# Mutating a minibinder against Helicobacter pylori GTP cyclohydrolase 1

The surface this binder covers on Helicobacter pylori GTP cyclohydrolase 1 runs from helices rich in leucine and phenylalanine, across several strands, to a polar loop. The binder has 93 residues and meets it mainly through its second and third helices. All structures and outcomes here are computed predictions, untested by experiment.

Target sequence: MENFFNQFFENIGEDKNREGLKETPKRVQELWKFLYKGYKEDPKVALKSAYFQGVCDEMIVAQNIEFYSTCEHHLLPFLGNISLGYIPKEKIVGISAIAKLIEIYSRRLQIQERLTTQIAETFDEIIEPRGVIVVCEAKHLCMSMQGVQKQNAIIKTSVLKGLFKKDPKTRAEFMQLLKS

Starting binder: GKKMRKLLKKFEKLAEASKNKAKKKMIQYAEIMMMLWFALLRQEAKNNPEGRAQLKFFLNAVKSFGRSFSKGSDVDFDDDEISDEELQEYIND

Each candidate adds mutations to the parent sequence, the best binder so far.

## Lys21→Glu, Gln43→Lys, Lys71→Pro, Glu81→Asp

This candidate ranks about level with the parent sequence. Binder position 21 rests against target Phe34 with either charge, while Lys43 only grazes target Ile12, where glutamine packed. Positions 71 and 81 sit in binder loops without lasting target contact.

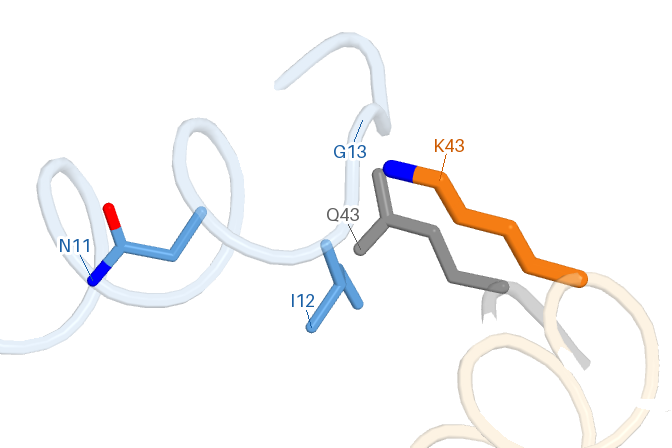
Gln43→Lys near target Asn11, Ile12 and Gly13, with the old side chain gray, the new one orange and target residues blue. The close-ups each come from a single predicted structure, whose polar contacts are dashed; a bond that most other predictions lack is treated as absent in the text.

## Gln28→Ala, Leu41→Ile, Val62→Leu, Phe65→Met

These mutations are predicted to weaken binding greatly. In the parent sequence, Gln28 meets target Leu31, Leu41 meets target Met145, and Phe65 lies on target Pro77, Leu79, His140 and Leu141. The candidate cannot be placed reliably, so no single mutation can be blamed.

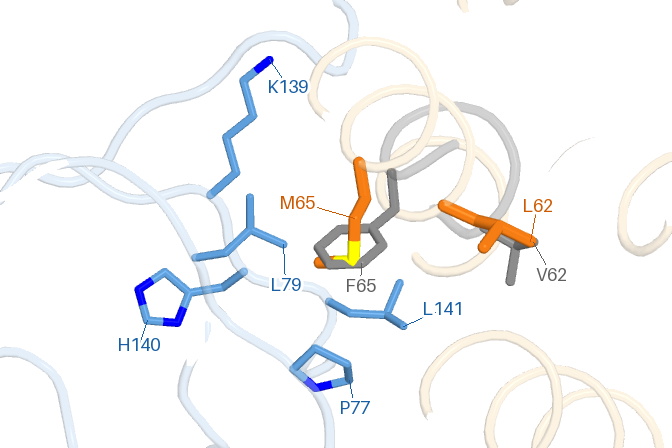
Phe65→Met and Val62→Leu with target Pro77, Leu79 and Leu141.

## Met26→Ile, Ser68→Gln

The ranking hardly moves with this pair. Binder Ile26 keeps methionine's packing against target Tyr68 and Pro77, though not Ser69. Gln68 leans on target Lys139 where serine made a hydrogen bond. Neither mutation is kept.

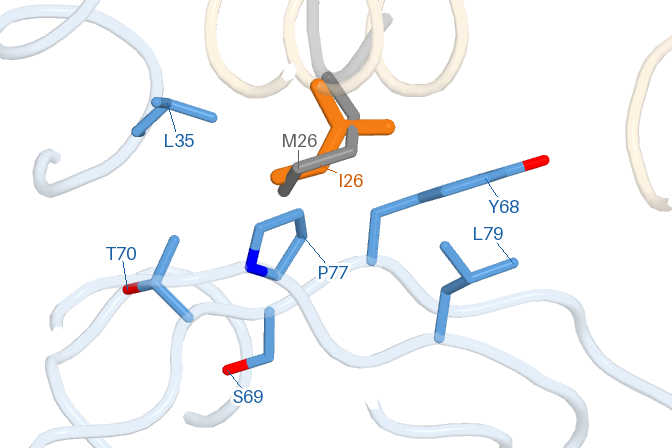
Met26→Ile beside target Tyr68, Ser69 and Pro77.

## Ala39→Val, Phe65→Gln

This candidate ranks lower. Binder Val39 still touches target Ile12, but Gln65 retains only target Leu141 from the patch that phenylalanine covered. A polar amide probably suits this greasy surface poorly, although the mutation is not tested alone.

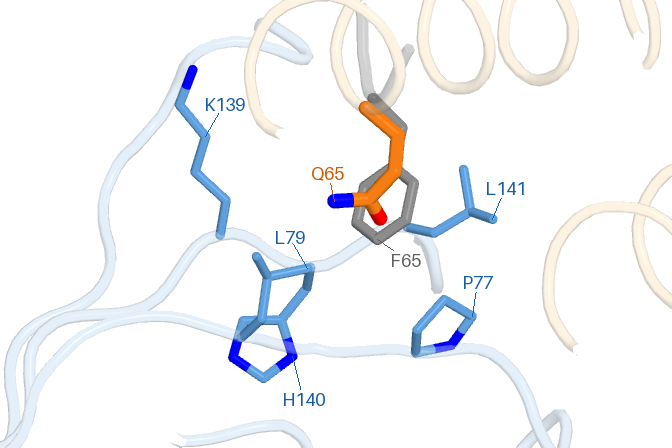
Phe65→Gln near target Pro77, Leu79 and Leu141.

## Gln43→Leu, Ser64→Thr, Phe65→Trp, Ser68→Trp

Predicted binding is essentially unchanged by this set. Binder Trp65 covers the old phenylalanine patch and hydrogen-bonds to target Ser144, and Leu43 stays on target Ile12. However, Thr64 and Trp68 give up the serines' hydrogen bonds to target Lys139, so gains and losses may cancel.

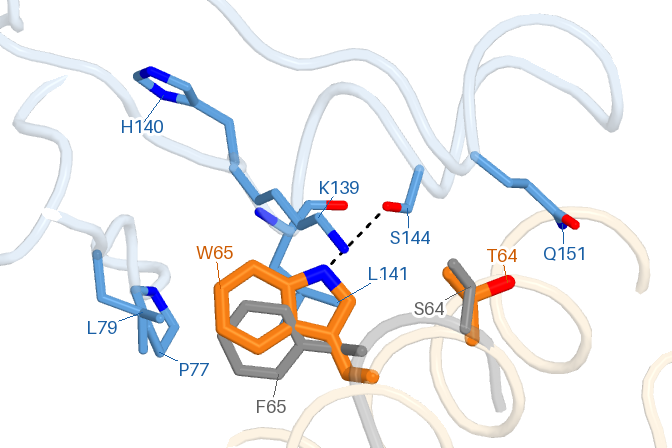
Phe65→Trp and Ser64→Thr among target Lys139, Leu141, Ser144 and Gln151.

## Phe57→Tyr, Phe65→Ile

Together these mutations are predicted to strengthen binding, and both enter the parent sequence. On the third helix, Ile65 trades target Pro77 and His140 for Lys139 while keeping Leu79 and Leu141. Tyr57 holds target Gln151 but leaves Gln149.

Nearby, binder Phe58 gains target Leu141 and binder Phe69 gains target Tyr68. A compact hydrophobic residue may let the helix settle better, but either mutation could be responsible.

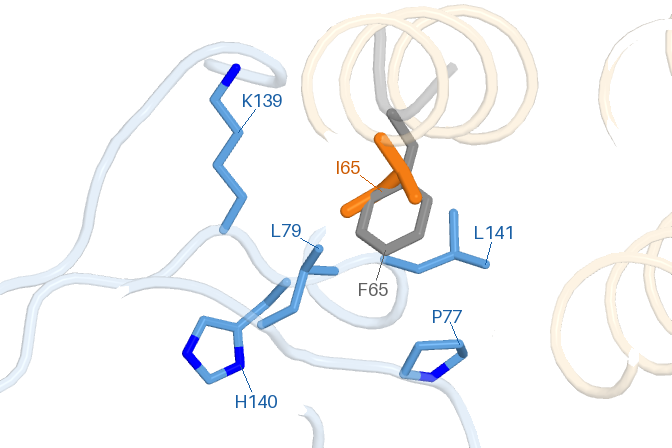
Phe65→Ile beside target Leu79, Lys139 and Leu141.

## Trp37→Tyr, Ala61→Lys

This pair ranks lower than the new parent sequence. Binder Tyr37 swaps packing on target His74 for a hydrogen bond to its backbone, and Lys61 bonds to the backbone of target His140 and Gln151. Binder Ser64 loses its bond to target Lys139, but the contacts do not clearly explain the drop.

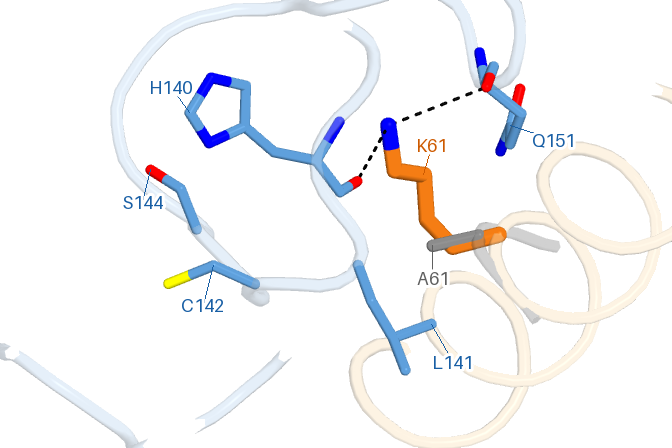
Ala61→Lys near target His140, Leu141 and Gln151.

## Lys21→Glu, Met34→Ala, Trp37→Tyr, Ala61→Lys

This combination ranks slightly higher, and all four mutations are carried forward. Tyr37 and Lys61 again bond to the target backbone, Glu21 stays on target Phe34, and Ala34 gives up methionine's contact with target Leu141. Binder Tyr29 gains packing against target Leu31 and Pro77.

Only Lys21→Glu and Met34→Ala separate this candidate from the previous one. Since Met34 and Lys61 both reach target Leu141, trimming the methionine may make room for the lysine.

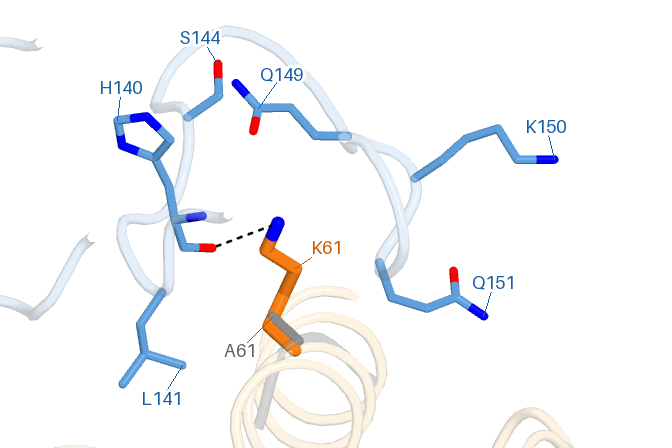
Ala61→Lys with target His140, Leu141, Ser144 and Gln151.

## Ile32→Ser, Met35→Tyr

Binding is predicted to weaken with these second-helix mutations. Ser32 scarcely reaches target Val28, which isoleucine packed against, and Tyr35 leaves target Leu21 to hydrogen-bond with target Glu14 and Arg18. The polar contacts apparently fail to repay the lost hydrophobic packing.

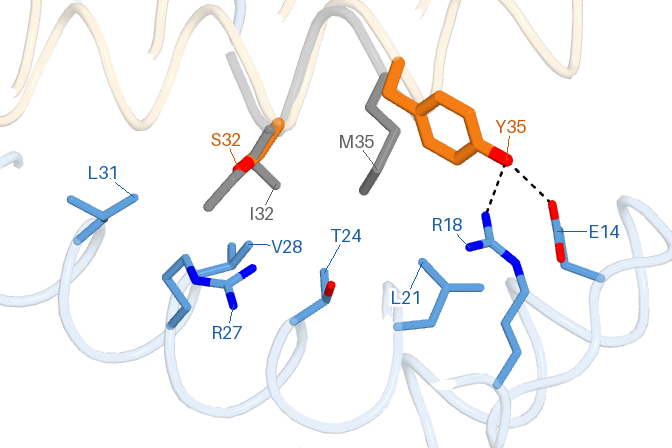
Met35→Tyr and Ile32→Ser near target Glu14, Arg18, Leu21 and Val28.

## Gln54→Lys, Ser68→Thr

This candidate roughly ties with the parent sequence, which stays. Binder Thr68 preserves the hydroxyl and the hydrogen bond to target Lys139. Lys54 loses glutamine's contact with target Met143, suggesting that contact is dispensable.

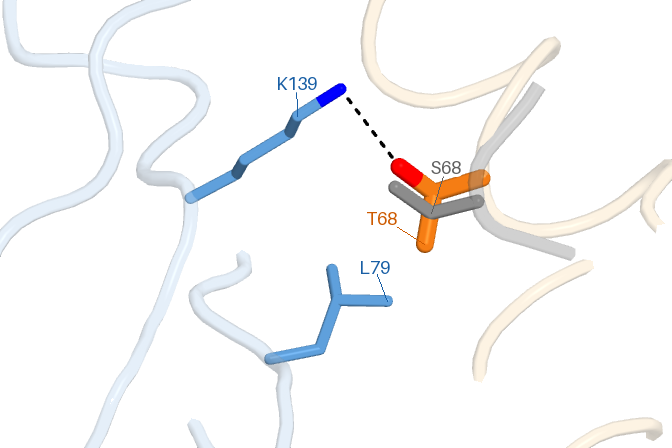
Ser68→Thr beside target Leu79 and Lys139.

## Tyr37→Trp, Gln43→Lys, Tyr57→Phe, Lys61→Ala

These mutations, three of them reversions, leave the ranking about the same. Trp37 packs on target His74, Phe57 meets target Met145 and Gln149, and Lys43 shifts a backbone hydrogen bond from target Ile12 to Asn11. The bonds made by binder Tyr37 and Lys61 disappear, so they seem inessential.

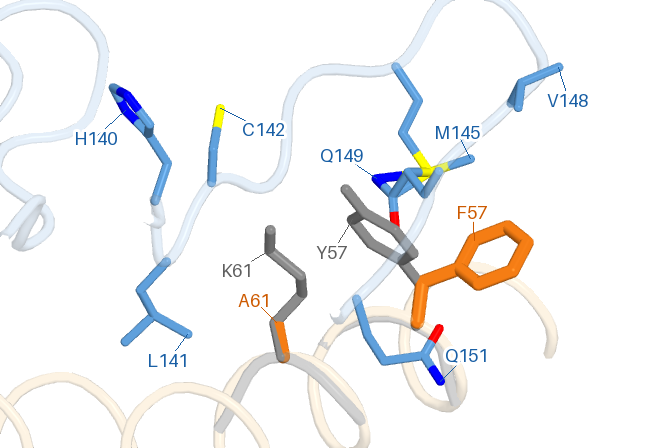
Tyr57→Phe and Lys61→Ala near target Leu141, Met145 and Gln149.

## Ala22→Met, Ile65→Leu

Predicted binding holds steady with this pair. Binder Met22 additionally reaches target Arg107. Leu65 exchanges target Lys139 for Pro77 while keeping Leu79 and Leu141, consistent with a patch that accepts more than one hydrophobic shape.

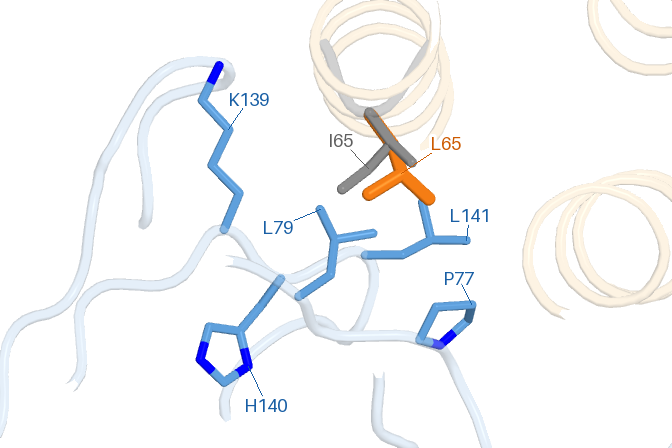
Ile65→Leu beside target Pro77, Leu79 and Leu141.

## Lys23→Trp, Tyr29→Met

This candidate ranks far lower and has no dependable placement on the target. In the parent sequence, Lys23 lies against target Tyr68, while Tyr29 nests among target Leu31, Trp32, Leu35, Thr70 and Pro77, hydrogen-bonding to Trp32 and the Leu75 backbone. Methionine has neither ring nor hydroxyl, a plausible cause, though the bulky Trp23 may contribute.

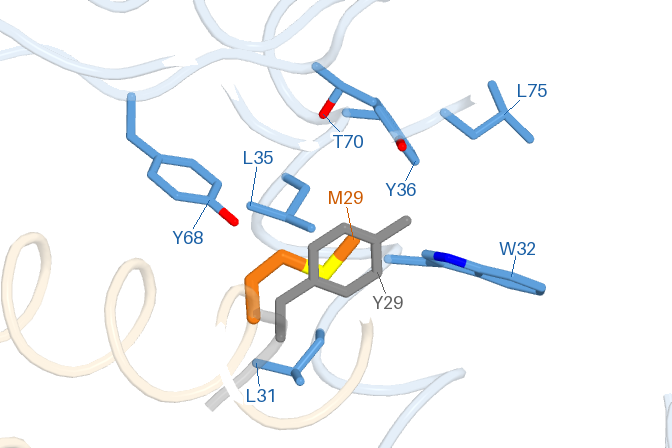
Tyr29→Met with target Trp32, Leu35, Thr70 and Leu75.

## Met35→Arg, Tyr37→Trp, Gln43→Lys, Ile65→Leu

There is little change in rank from this set. Binder Arg35 replaces packing on target Leu21 with hydrogen bonds to target Thr24 and the Gly20 backbone. It also approaches the like-charged target Arg27, which gains a salt bridge to binder Glu31, so the effects may balance. The other mutations behave much as before.

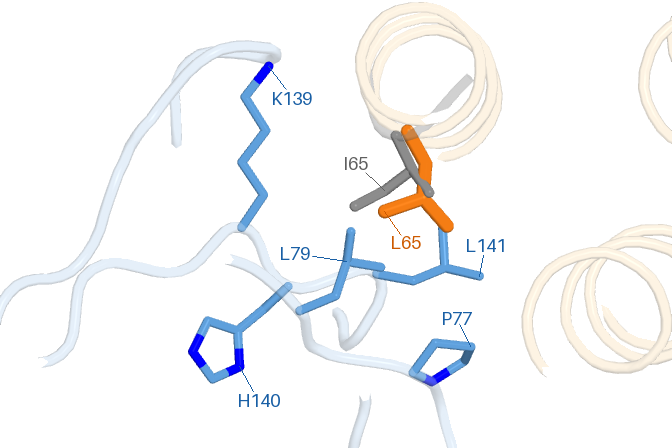
Ile65→Leu near target Leu79, Lys139 and Leu141.

## Met26→Tyr, Tyr57→Trp

These larger side chains are predicted to weaken binding. Both form hydrogen bonds to the target backbone, but Tyr26 loses target Pro77, and binder Tyr29 loses its packing and bond to target Trp32. A ring at position 26 may disturb this neighbor one helical turn away.

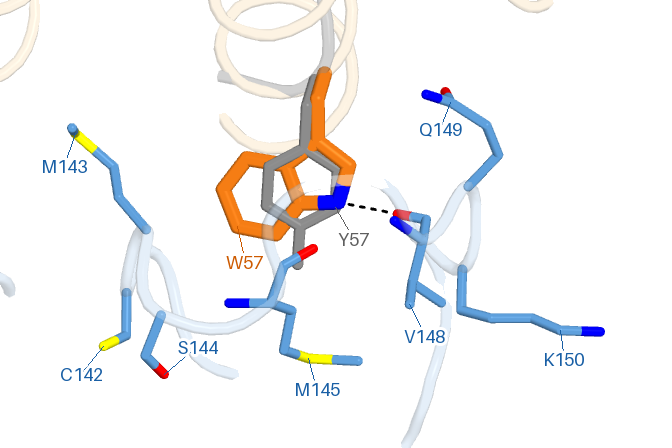
Tyr57→Trp among target Met143, Met145, Val148 and Gln149.

## Tyr37→Thr, Tyr57→Arg

Replacing both tyrosines ranks lower. The short Thr37 only brushes target Leu76 and loses the bond to target His74, while Arg57 gives up packing on target Met143, Val148 and Gln149. Losing broad aromatic surfaces is a likely explanation.

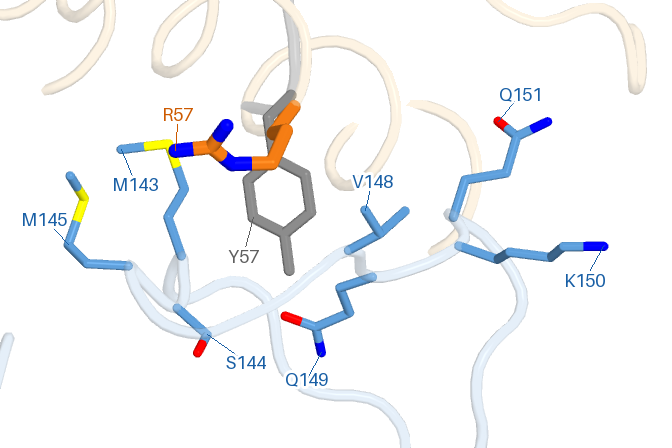
Tyr57→Arg near target Met143, Ser144 and Met145.

## Met26→Phe, Tyr29→Phe, Tyr57→Arg, Lys61→Ala

This set is predicted to weaken binding. Binder Phe29 still packs on target Leu35, Thr70 and Pro77, but without a hydroxyl it cannot bond to target Trp32 or Leu75. Phe26 keeps methionine's partners, Arg57 moves to target Ser144 and Gly147, and Ala61 retains only target Gln151. The missing hydroxyl may matter, though its effect is not isolated.

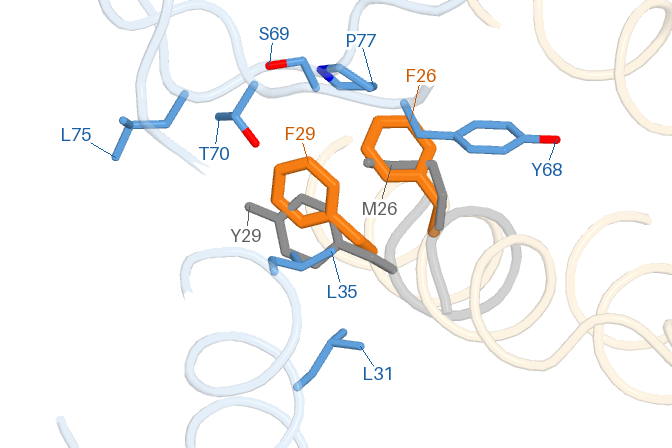
Tyr29→Phe and Met26→Phe among target Leu35, Tyr68, Leu75 and Pro77.

## Phe11→Tyr, Ala53→Gln, Gln54→Lys, Leu87→Val

This candidate ranks slightly higher and becomes the parent sequence. Binder positions 11, 53 and 87 make no persistent target contact, and Lys54 leaves target Met143 to skim Ser144 and Met145. The contacts do not explain the small gain.

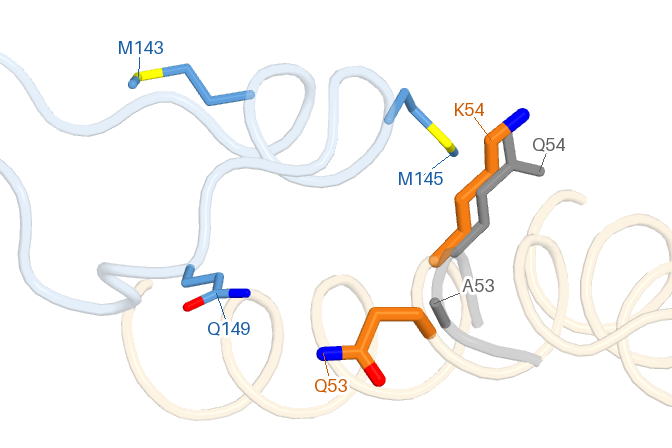
Gln54→Lys and Ala53→Gln with target Met143, Met145 and Gln149.

## Gln28→Trp, Tyr29→Leu, Ala39→Leu, Gln53→Asn

These mutations are predicted to weaken binding sharply, leaving no trustworthy bound arrangement. Leucine cannot supply the hydrogen bonds of binder Tyr29, and Trp28 and Leu39 add bulk where the parent sequence faces target Leu31 and Ile12. Position 53 had no stable contact to lose. Every candidate replacing Tyr29 ranks lower, though always with other mutations present.

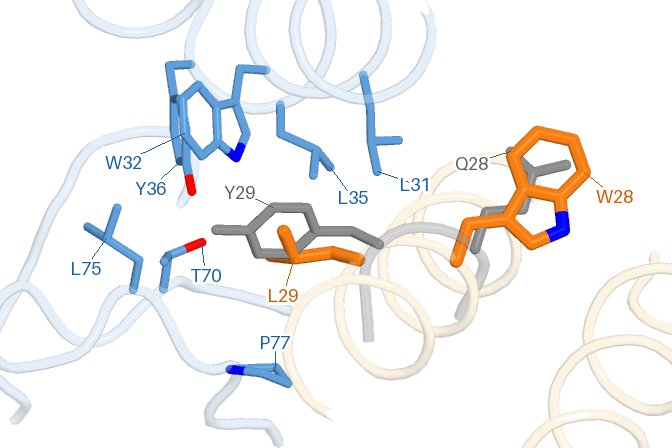
Tyr29→Leu and Gln28→Trp with target Leu31, Trp32 and Leu75.

## The final design

The best sequence overall is: GKKMRKLLKKYEKLAEASKNEAKKKMIQYAEIMAMLYFALLRQEAKNNPEGRQKLKYFLNKVKSIGRSFSKGSDVDFDDDEISDEEVQEYIND

It carries Phe11→Tyr, Lys21→Glu, Met34→Ala, Trp37→Tyr, Ala53→Gln, Gln54→Lys, Phe57→Tyr, Ala61→Lys, Phe65→Ile and Leu87→Val. It ranks far higher than the starting binder, and its interface is predicted with moderate confidence.

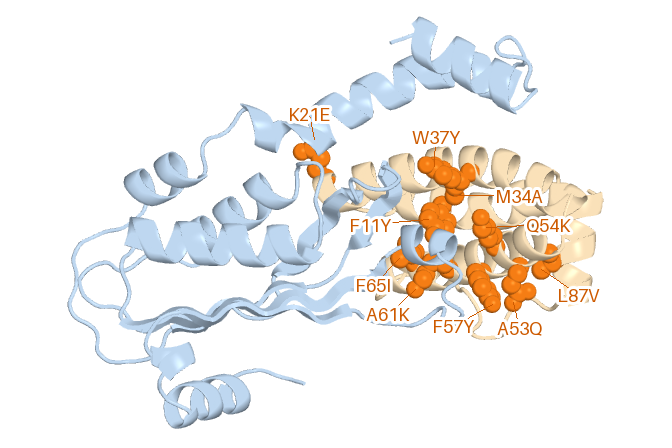
The final complex, with the target pale blue, the binder pale orange and mutated side chains as orange spheres.

## What this target wants from a binder

On the binder's second helix, the predictions favor tyrosine at 29, with its ring packed and its hydroxyl bonded to target Trp32 and Leu75. Around it they favor methionine or isoleucine at 26, hydrophobic Ile32 against target Val28, and tyrosine or tryptophan at 37.

On the third helix, they favor an aromatic residue at 57, either tyrosine or phenylalanine, and a hydrophobic one such as isoleucine or leucine at 65, against target Leu79 and Leu141. Binder Ser64 and Ser68 supply hydrogen bonds to target Lys139 but tolerate replacement.

Judging from mutations made in combination, the predictions argue against replacing Tyr29, rings at 26, small polar residues at 32 or 37, arginine at 57 and glutamine at 65. Extra hydrogen bonds alone are a poor guide, since several candidates gain them and still rank lower.